# Shaping a minibinder against a Novosphingobium NTF2 family protein

A strand phenylalanine, surrounded by other hydrophobic side chains, marks the binding site on this nuclear transport factor 2 family protein from Novosphingobium. A 69-residue minibinder lays its second and third helices against it. Structures and outcomes here are all computed rather than measured, with each effect on binding judged from a predicted interface.

Target sequence: MKGLPMRVSPWFGAVAAVAMATSALAQEDPKALFQSRYDTFRSAMAAQDQAAVSAIMAPGYTMTDIQGEVRDASAVAAMMQRMPGAMGRDAKTTVLEAAVTGDTAAVKQQLSAKATRPGPDGNEMTMEFEVTSNDTWVKNGDAWQLKATVQKEVIVKRDGEVFFKQSN

Starting binder: SFNLKDLQKSKDAIDIAFKLVEEIEKLNKEGKDGEEKKILEKLLLRGVTEILSGENHPDFSSFIKEVLQ

Backbone model:
Amino acid sequence: MKGLPMRVSPWFGAVAAVAMATSALAQEDPKALFQSRYDTFRSAMAAQDQAAVSAIMAPGYTMTDIQGEVRDASAVAAMMQRMPGAMGRDAKTTVLEAAVTGDTAAVKQQLSAKATRPGPDGNEMTMEFEVTSNDTWVKNGDAWQLKATVQKEVIVKRDGEVFFKQSN
Amino acid sequence: SFNLKDLQKSKDAIDIAFKLVEEIEKLNKEGKDGEEKKILEKLLLRGVTEILSGENHPDFSSFIKEVLQ
Repeated sequence: MKGLPMRVSPWFGAVAAVAMATSALAQEDPKALFQSRYDTFRSAMAAQDQAAVSAIMAPGYTMTDIQGEVRDASAVAAMMQRMPGAMGRDAKTTVLEAAVTGDTAAVKQQLSAKATRPGPDGNEMTMEFEVTSNDTWVKNGDAWQLKATVQKEVIVKRDGEVFFKQSN
Repeated sequence: SFNLKDLQKSKDAIDIAFKLVEEIEKLNKEGKDGEEKKILEKLLLRGVTEILSGENHPDFSSFIKEVLQ
């Protein structure tokens, strides 16, 4: 019995230690937790994987744009179907702030993309597009799902300088 | 001079955003800070939203109607 309980004990101890470290890491680094969720969401969007996108969105998901227009999950799915796959892959989501309270999280994130085209003088012009949003996540069972996105600021930069800015 | 319907010939939302920035800059250089510039800025916001939502070919007729109302 010593060998069996001792061998199981070290294995259970390792599992408990991993679980505690994972819980402490989630409490101390919620930005990394939600960064991974946004990376998965962006990849699913870029792949036009409707099942994966739907799995990340909570029931009743809404997105409120900077102009106050509200879209639901079906509107997001319709936008995904119109994507030509490749162009949507250039956008990246960066978590700026994340705070977990029980089964709810408030996450500030920035969605950004950069593009370069010939300008009117024949020189290249680089545009940067940035949207900062306040997102709400809810935990359903073991999975975090995106419940709401509210856009707060849109910035357009031309060759590194702010060209246009709109805040709520 | 700038014809909003020419945006319907654009290949994607990024191309639309570039065209809008060029026209807004032209209006800025001419000191024209009126209704025409405000319309173009609303279209730019819509174009940025479509780019970052992943849409490549927005419904341009609907988009123009929304702004001109």

Initially, the binder's Ala17, Val48, Ile51 and Leu52 gather around that phenylalanine, target Phe129. Each variant is built on the best design so far, the current lead, and compared with it.

## T49Y

T49Y is computed to be neutral. On helix 3, the binder's Thr49 only grazes target Gln151, whereas the tyrosine reaches target Met63. The ring appears to be accommodated without benefit, and the starting design remains the current lead.

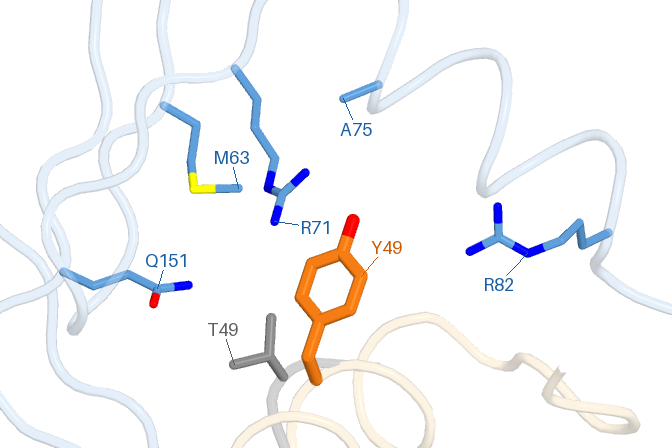
T49Y near target Met63 and Gln151, with the old side chain gray, the new one orange and target residues blue. Dashes in these pictures mark polar contacts in a single prediction; the description keeps to bonds found in a majority of the models.

## L52Q + S53D

This helix 3 pair is expected to reduce affinity. Binder Leu52 lies against target Leu111, Phe129, Glu130 and Val131, of which glutamine keeps only Leu111. Asp53 forms a salt bridge with target Arg82, while binder Glu55 loses its own. A polar amide in a hydrophobic patch is the likely cost, though the swaps are not separated.

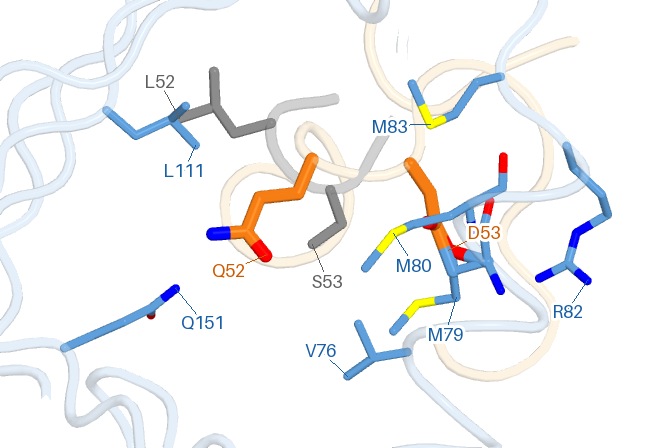
L52Q + S53D with target Met79, Arg82 and Leu111.

## E50D

No change in affinity is predicted for E50D. Either acid on the binder merely brushes target Arg71 and Met79, so shortening the side chain probably has little to disturb. Glu50 stays.

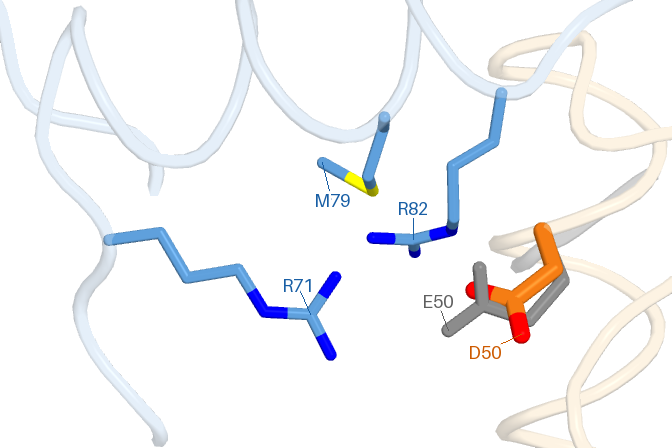
E50D beside target Arg71, Met79 and Arg82.

## E25R + E50R

Together, these charge reversals are computed to be neutral. Binder position 25, on helix 2, trades its salt bridge with target Arg158 for like-charge proximity and packing against Arg158 and Phe163. Arg50 likewise approaches target Arg71. Binder Glu22 picks up a salt bridge to Arg158, which may offset the repulsion. Neither swap is kept.

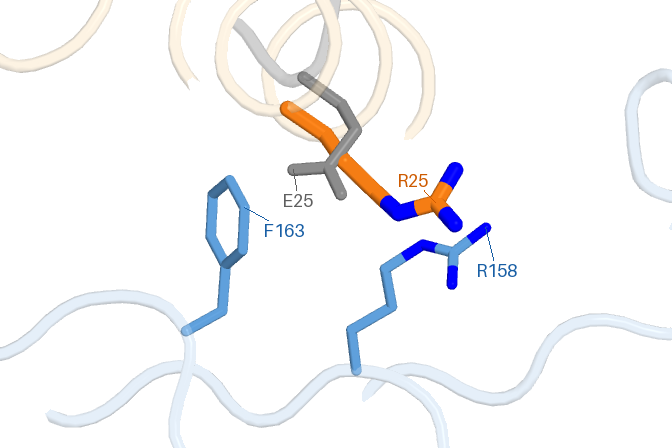
E25R with target Arg158 and Phe163.

## T49L

T49L is expected to enhance affinity and becomes the current lead. Where the binder's threonine skims target Gln151, leucine also lightly touches Ile66, Val131 and Val154. These contacts are slight, but an aliphatic side chain plausibly suits such neighbors better than a small polar residue or a bulky tyrosine.

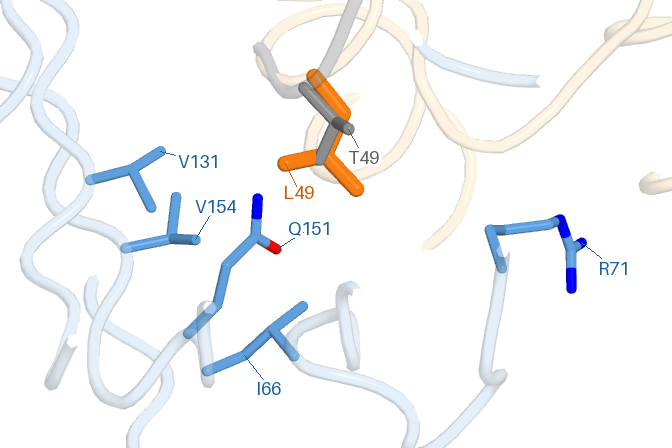
T49L among target Ile66, Val131, Gln151 and Val154.

## E25D + L52F

The combination is computed to be favorable, and both swaps are carried forward. Binder Asp25 preserves glutamate's salt bridge to target Arg158 and its contact with Phe163. Phe52 retains the leucine's contacts with target Leu111, Ser112, Ala113, Phe129 and Val131, exchanging Glu130 for Ala91. The ring may fill this pocket more completely, but its contribution is not isolated.

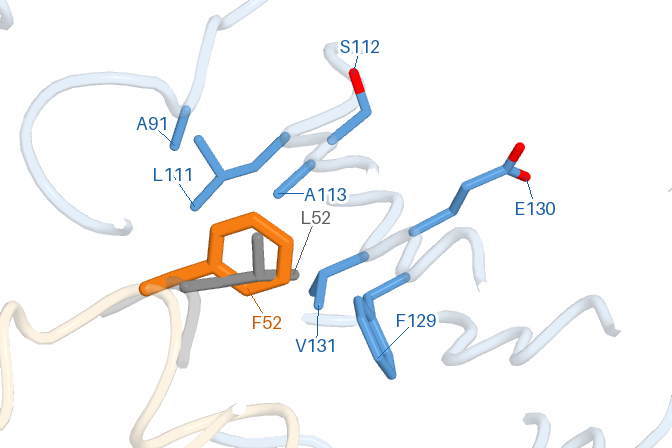
L52F with target Ala91, Leu111, Ala113, Phe129 and Val131.

## F52I

Predicted affinity falls with F52I. The binder's isoleucine still meets target Leu111, Phe129 and Val131 but no longer reaches Ala91, Ser112 or Ala113. Hydrophobicity alone seems insufficient, with the shorter, β-branched side chain leaving part of the pocket empty. Phe52 stays.

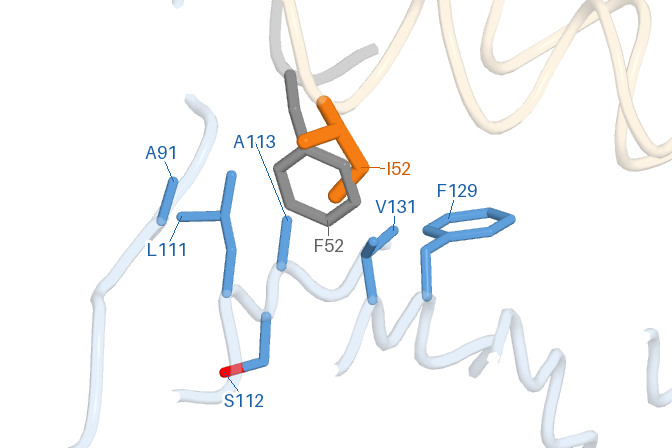
F52I with target Ala91, Leu111, Ser112, Ala113, Phe129 and Val131.

## K19I + S53R

These swaps are expected to enhance affinity, and both enter the current lead. Binder position 19 has no persistent target contact as either residue. Ser53 only skirts target Met79 and Arg82, whereas Arg53 forms a salt bridge with Asp65, rests against Met79 and makes a backbone hydrogen bond with Arg82. That suggests Arg53 drives the gain despite nearby target Arg71, although Ile19 could act indirectly.

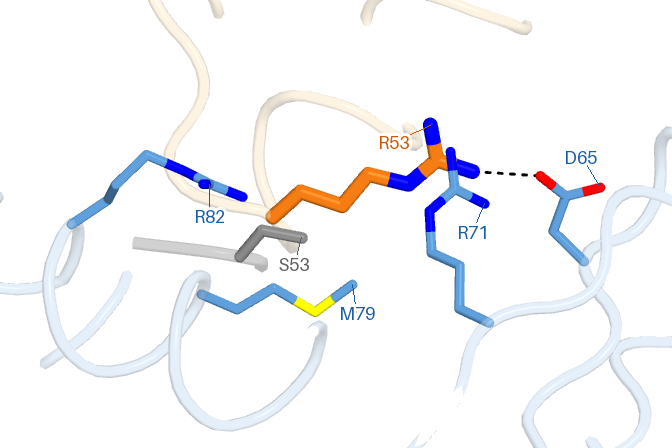
S53R with target Asp65, Arg71, Met79 and Arg82.

## E22Q

E22Q leaves predicted affinity about where it was. The binder's Glu22 contacts target Pro120 and Met125, and glutamine keeps only Met125. Binder Gly54 also loses a backbone hydrogen bond with target Arg82. The charge at position 22 appears dispensable, but the current lead is unchanged.

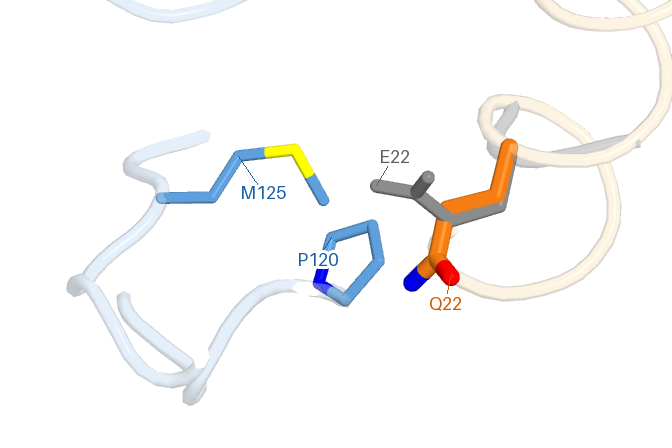
E22Q beside target Pro120 and Met125.

## E41Y + R46E

This helix 3 variant is computed to be unfavorable. Binder Tyr41 lies against target Phe164, as the glutamate does, and Glu46 hydrogen-bonds to target Gln67, which arginine hardly reaches. However, binder Asp25, Leu45 and Leu49 lose their contacts with target Phe163, Gln166 and Gln67, respectively. The lost packing may outweigh the new bond, and the pair is dropped.

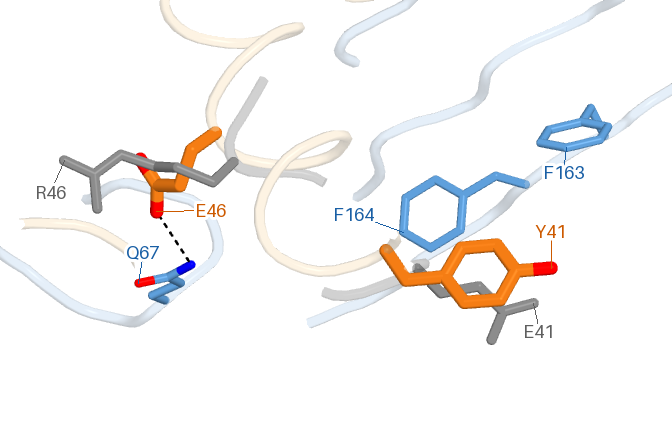
E41Y + R46E with target Gln67, Phe163 and Phe164.

## L44W + L49N

A large reduction in affinity is expected from L44W + L49N. In the current lead, binder Leu44 nestles against target Val156, Phe163 and Phe164, and Leu49 against Ile66 and Gln67. The variant cannot be placed reliably, so there are no new contacts to interpret. Crowding by tryptophan, lost hydrophobic surface with asparagine, or both could be responsible.

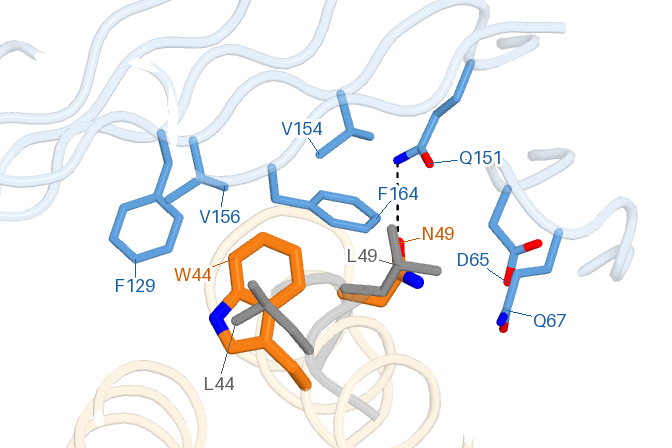
L44W + L49N with target Gln67, Val154, Val156 and Phe164.

## F52Y

Adding a hydroxyl through F52Y is computed to be strongly unfavorable. Binder Tyr52 hydrogen-bonds to the backbone of target Phe129, but of phenylalanine's packing partners it keeps only Leu111 and Val131. Binder Arg53 and Gly54 also lose their backbone hydrogen bonds with target Arg82. Satisfying the hydroxyl may pull the ring out of position and disturb the end of the helix.

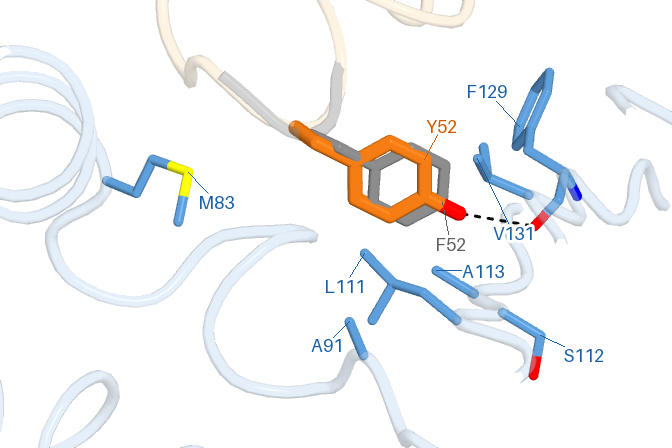
F52Y with target Ala91, Leu111, Ala113, Phe129 and Val131.

## E22I + I51Y

The model expects this pair to reduce affinity. Binder Ile22 keeps glutamate's contacts with target Pro120 and Met125. On helix 3, Tyr51 gives up isoleucine's contacts with target Met87 and Phe129 for Ala113, and binder Ile14 loses Met87 too. Disrupted hydrophobic packing around position 51 is the likelier cause, though neither swap is tested alone.

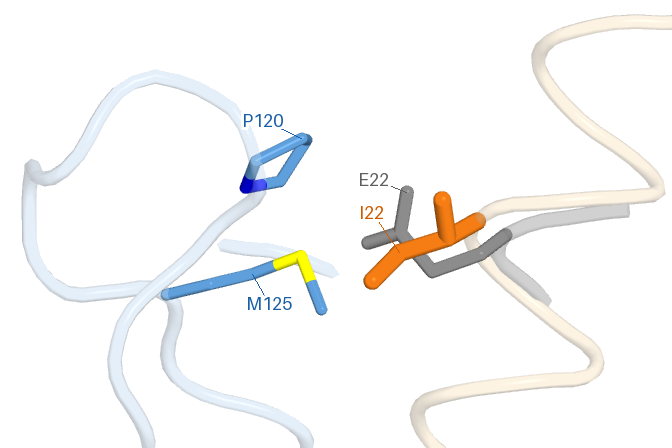
E22I beside target Pro120 and Met125.

## F52W + E55Y

F52W + E55Y is expected to reduce affinity sharply. Of the pocket that holds binder Phe52, tryptophan contacts only target Leu111. Binder Arg53 also loses its salt bridge with target Asp65 and its backbone bond with Arg82. Position 55, in a loop, only grazes Arg82 as either residue, so an oversized indole is the more plausible culprit.

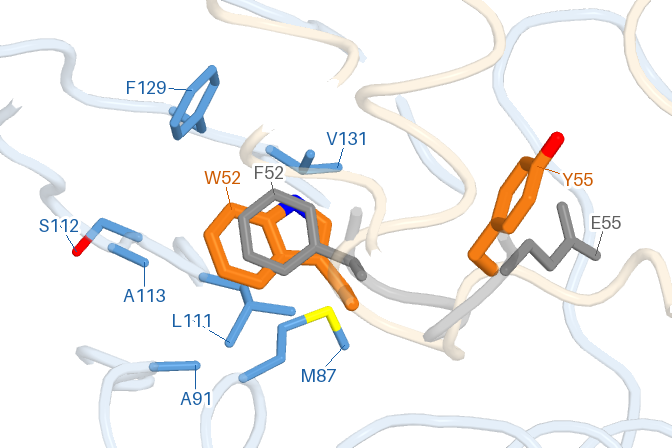
F52W + E55Y with target Ala91, Leu111, Phe129 and Val131.

## E22P + L45P

Placing prolines in helices 2 and 3 is computed to be unfavorable. Binder Pro22 keeps target Pro120 and Met125, while Pro45 keeps Ile66, Val154 and Phe164 but loses Gln166. The binder shifts, gaining contacts along helix 2 as Val48, Ile51 and Phe52 lose target Val154, Phe129 and Ala91, respectively. Proline lacks the amide hydrogen that helices rely on, so backbone distortion is a reasonable explanation.

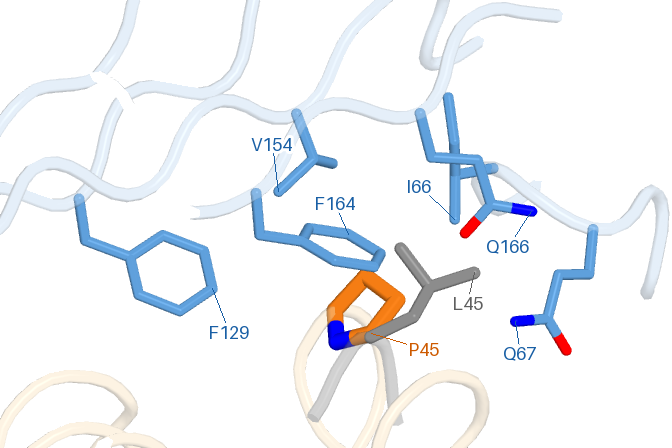
L45P with target Ile66, Val154, Phe164 and Gln166.

## D15S + V21F

These helix 2 swaps are computed to be highly unfavorable. In the current lead, binder Asp15 forms a salt bridge with target Arg117, and Val21 fits against Met127 and Phe163. No dependable binding geometry emerges for the variant. Serine removes the charge and phenylalanine may overfill valine's space, but their effects cannot be separated.

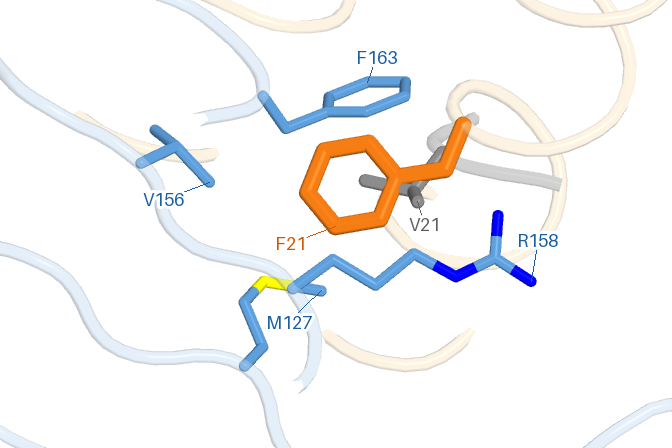
V21F with target Met127, Val156, Arg158 and Phe163.

## What this target wants

The best design carries K19I + E25D + T49L + L52F + S53R. It has a confidently modelled interface and is expected to bind far better than the start.

Final binder: SFNLKDLQKSKDAIDIAFILVEEIDKLNKEGKDGEEKKILEKLLLRGVLEIFRGENHPDFSSFIKEVLQ

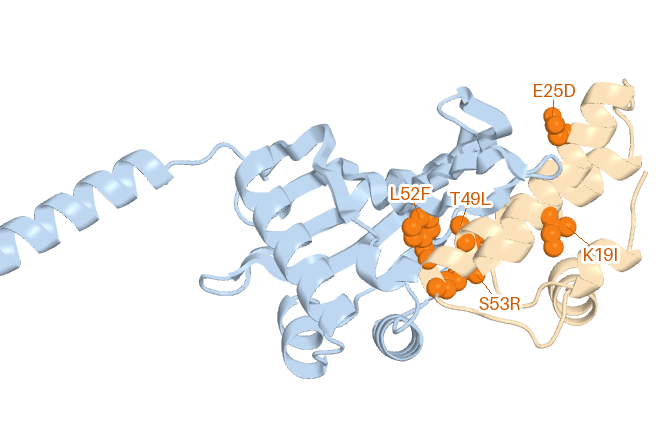
The final complex, with the target pale blue, the binder pale orange and side chains that differ from the start as orange spheres.

The predictions favor a closely fitted hydrophobic face on helix 3. Binder position 52 does best as phenylalanine, in the pocket lined by target Ala91, Leu111, Ala113, Phe129 and Val131. Leucine is preferred at 49, while binder Leu44, Leu45, Val48 and Ile51 supply aliphatic packing from target Phe164 across to Met87. On helix 2, Val21 meets target Met127 and Phe163, and Phe18, never varied, covers Ala115, Met125 and Met127.

Around that core, the favored design pairs binder Arg53 with target Asp65, Asp15 with Arg117, and Asp25 with Arg158, although none of these salt bridges is tested alone. Binder positions 22 and 50 appear tolerant of conservative swaps.

The predictions argue most directly against isoleucine or tyrosine at binder position 52. Paired swaps also caution against glutamine or tryptophan there, large aromatics at 21, 44 and 51, asparagine at 49, and prolines in the binding helices. In these models, a new hydrogen bond does not make up for lost hydrophobic fit.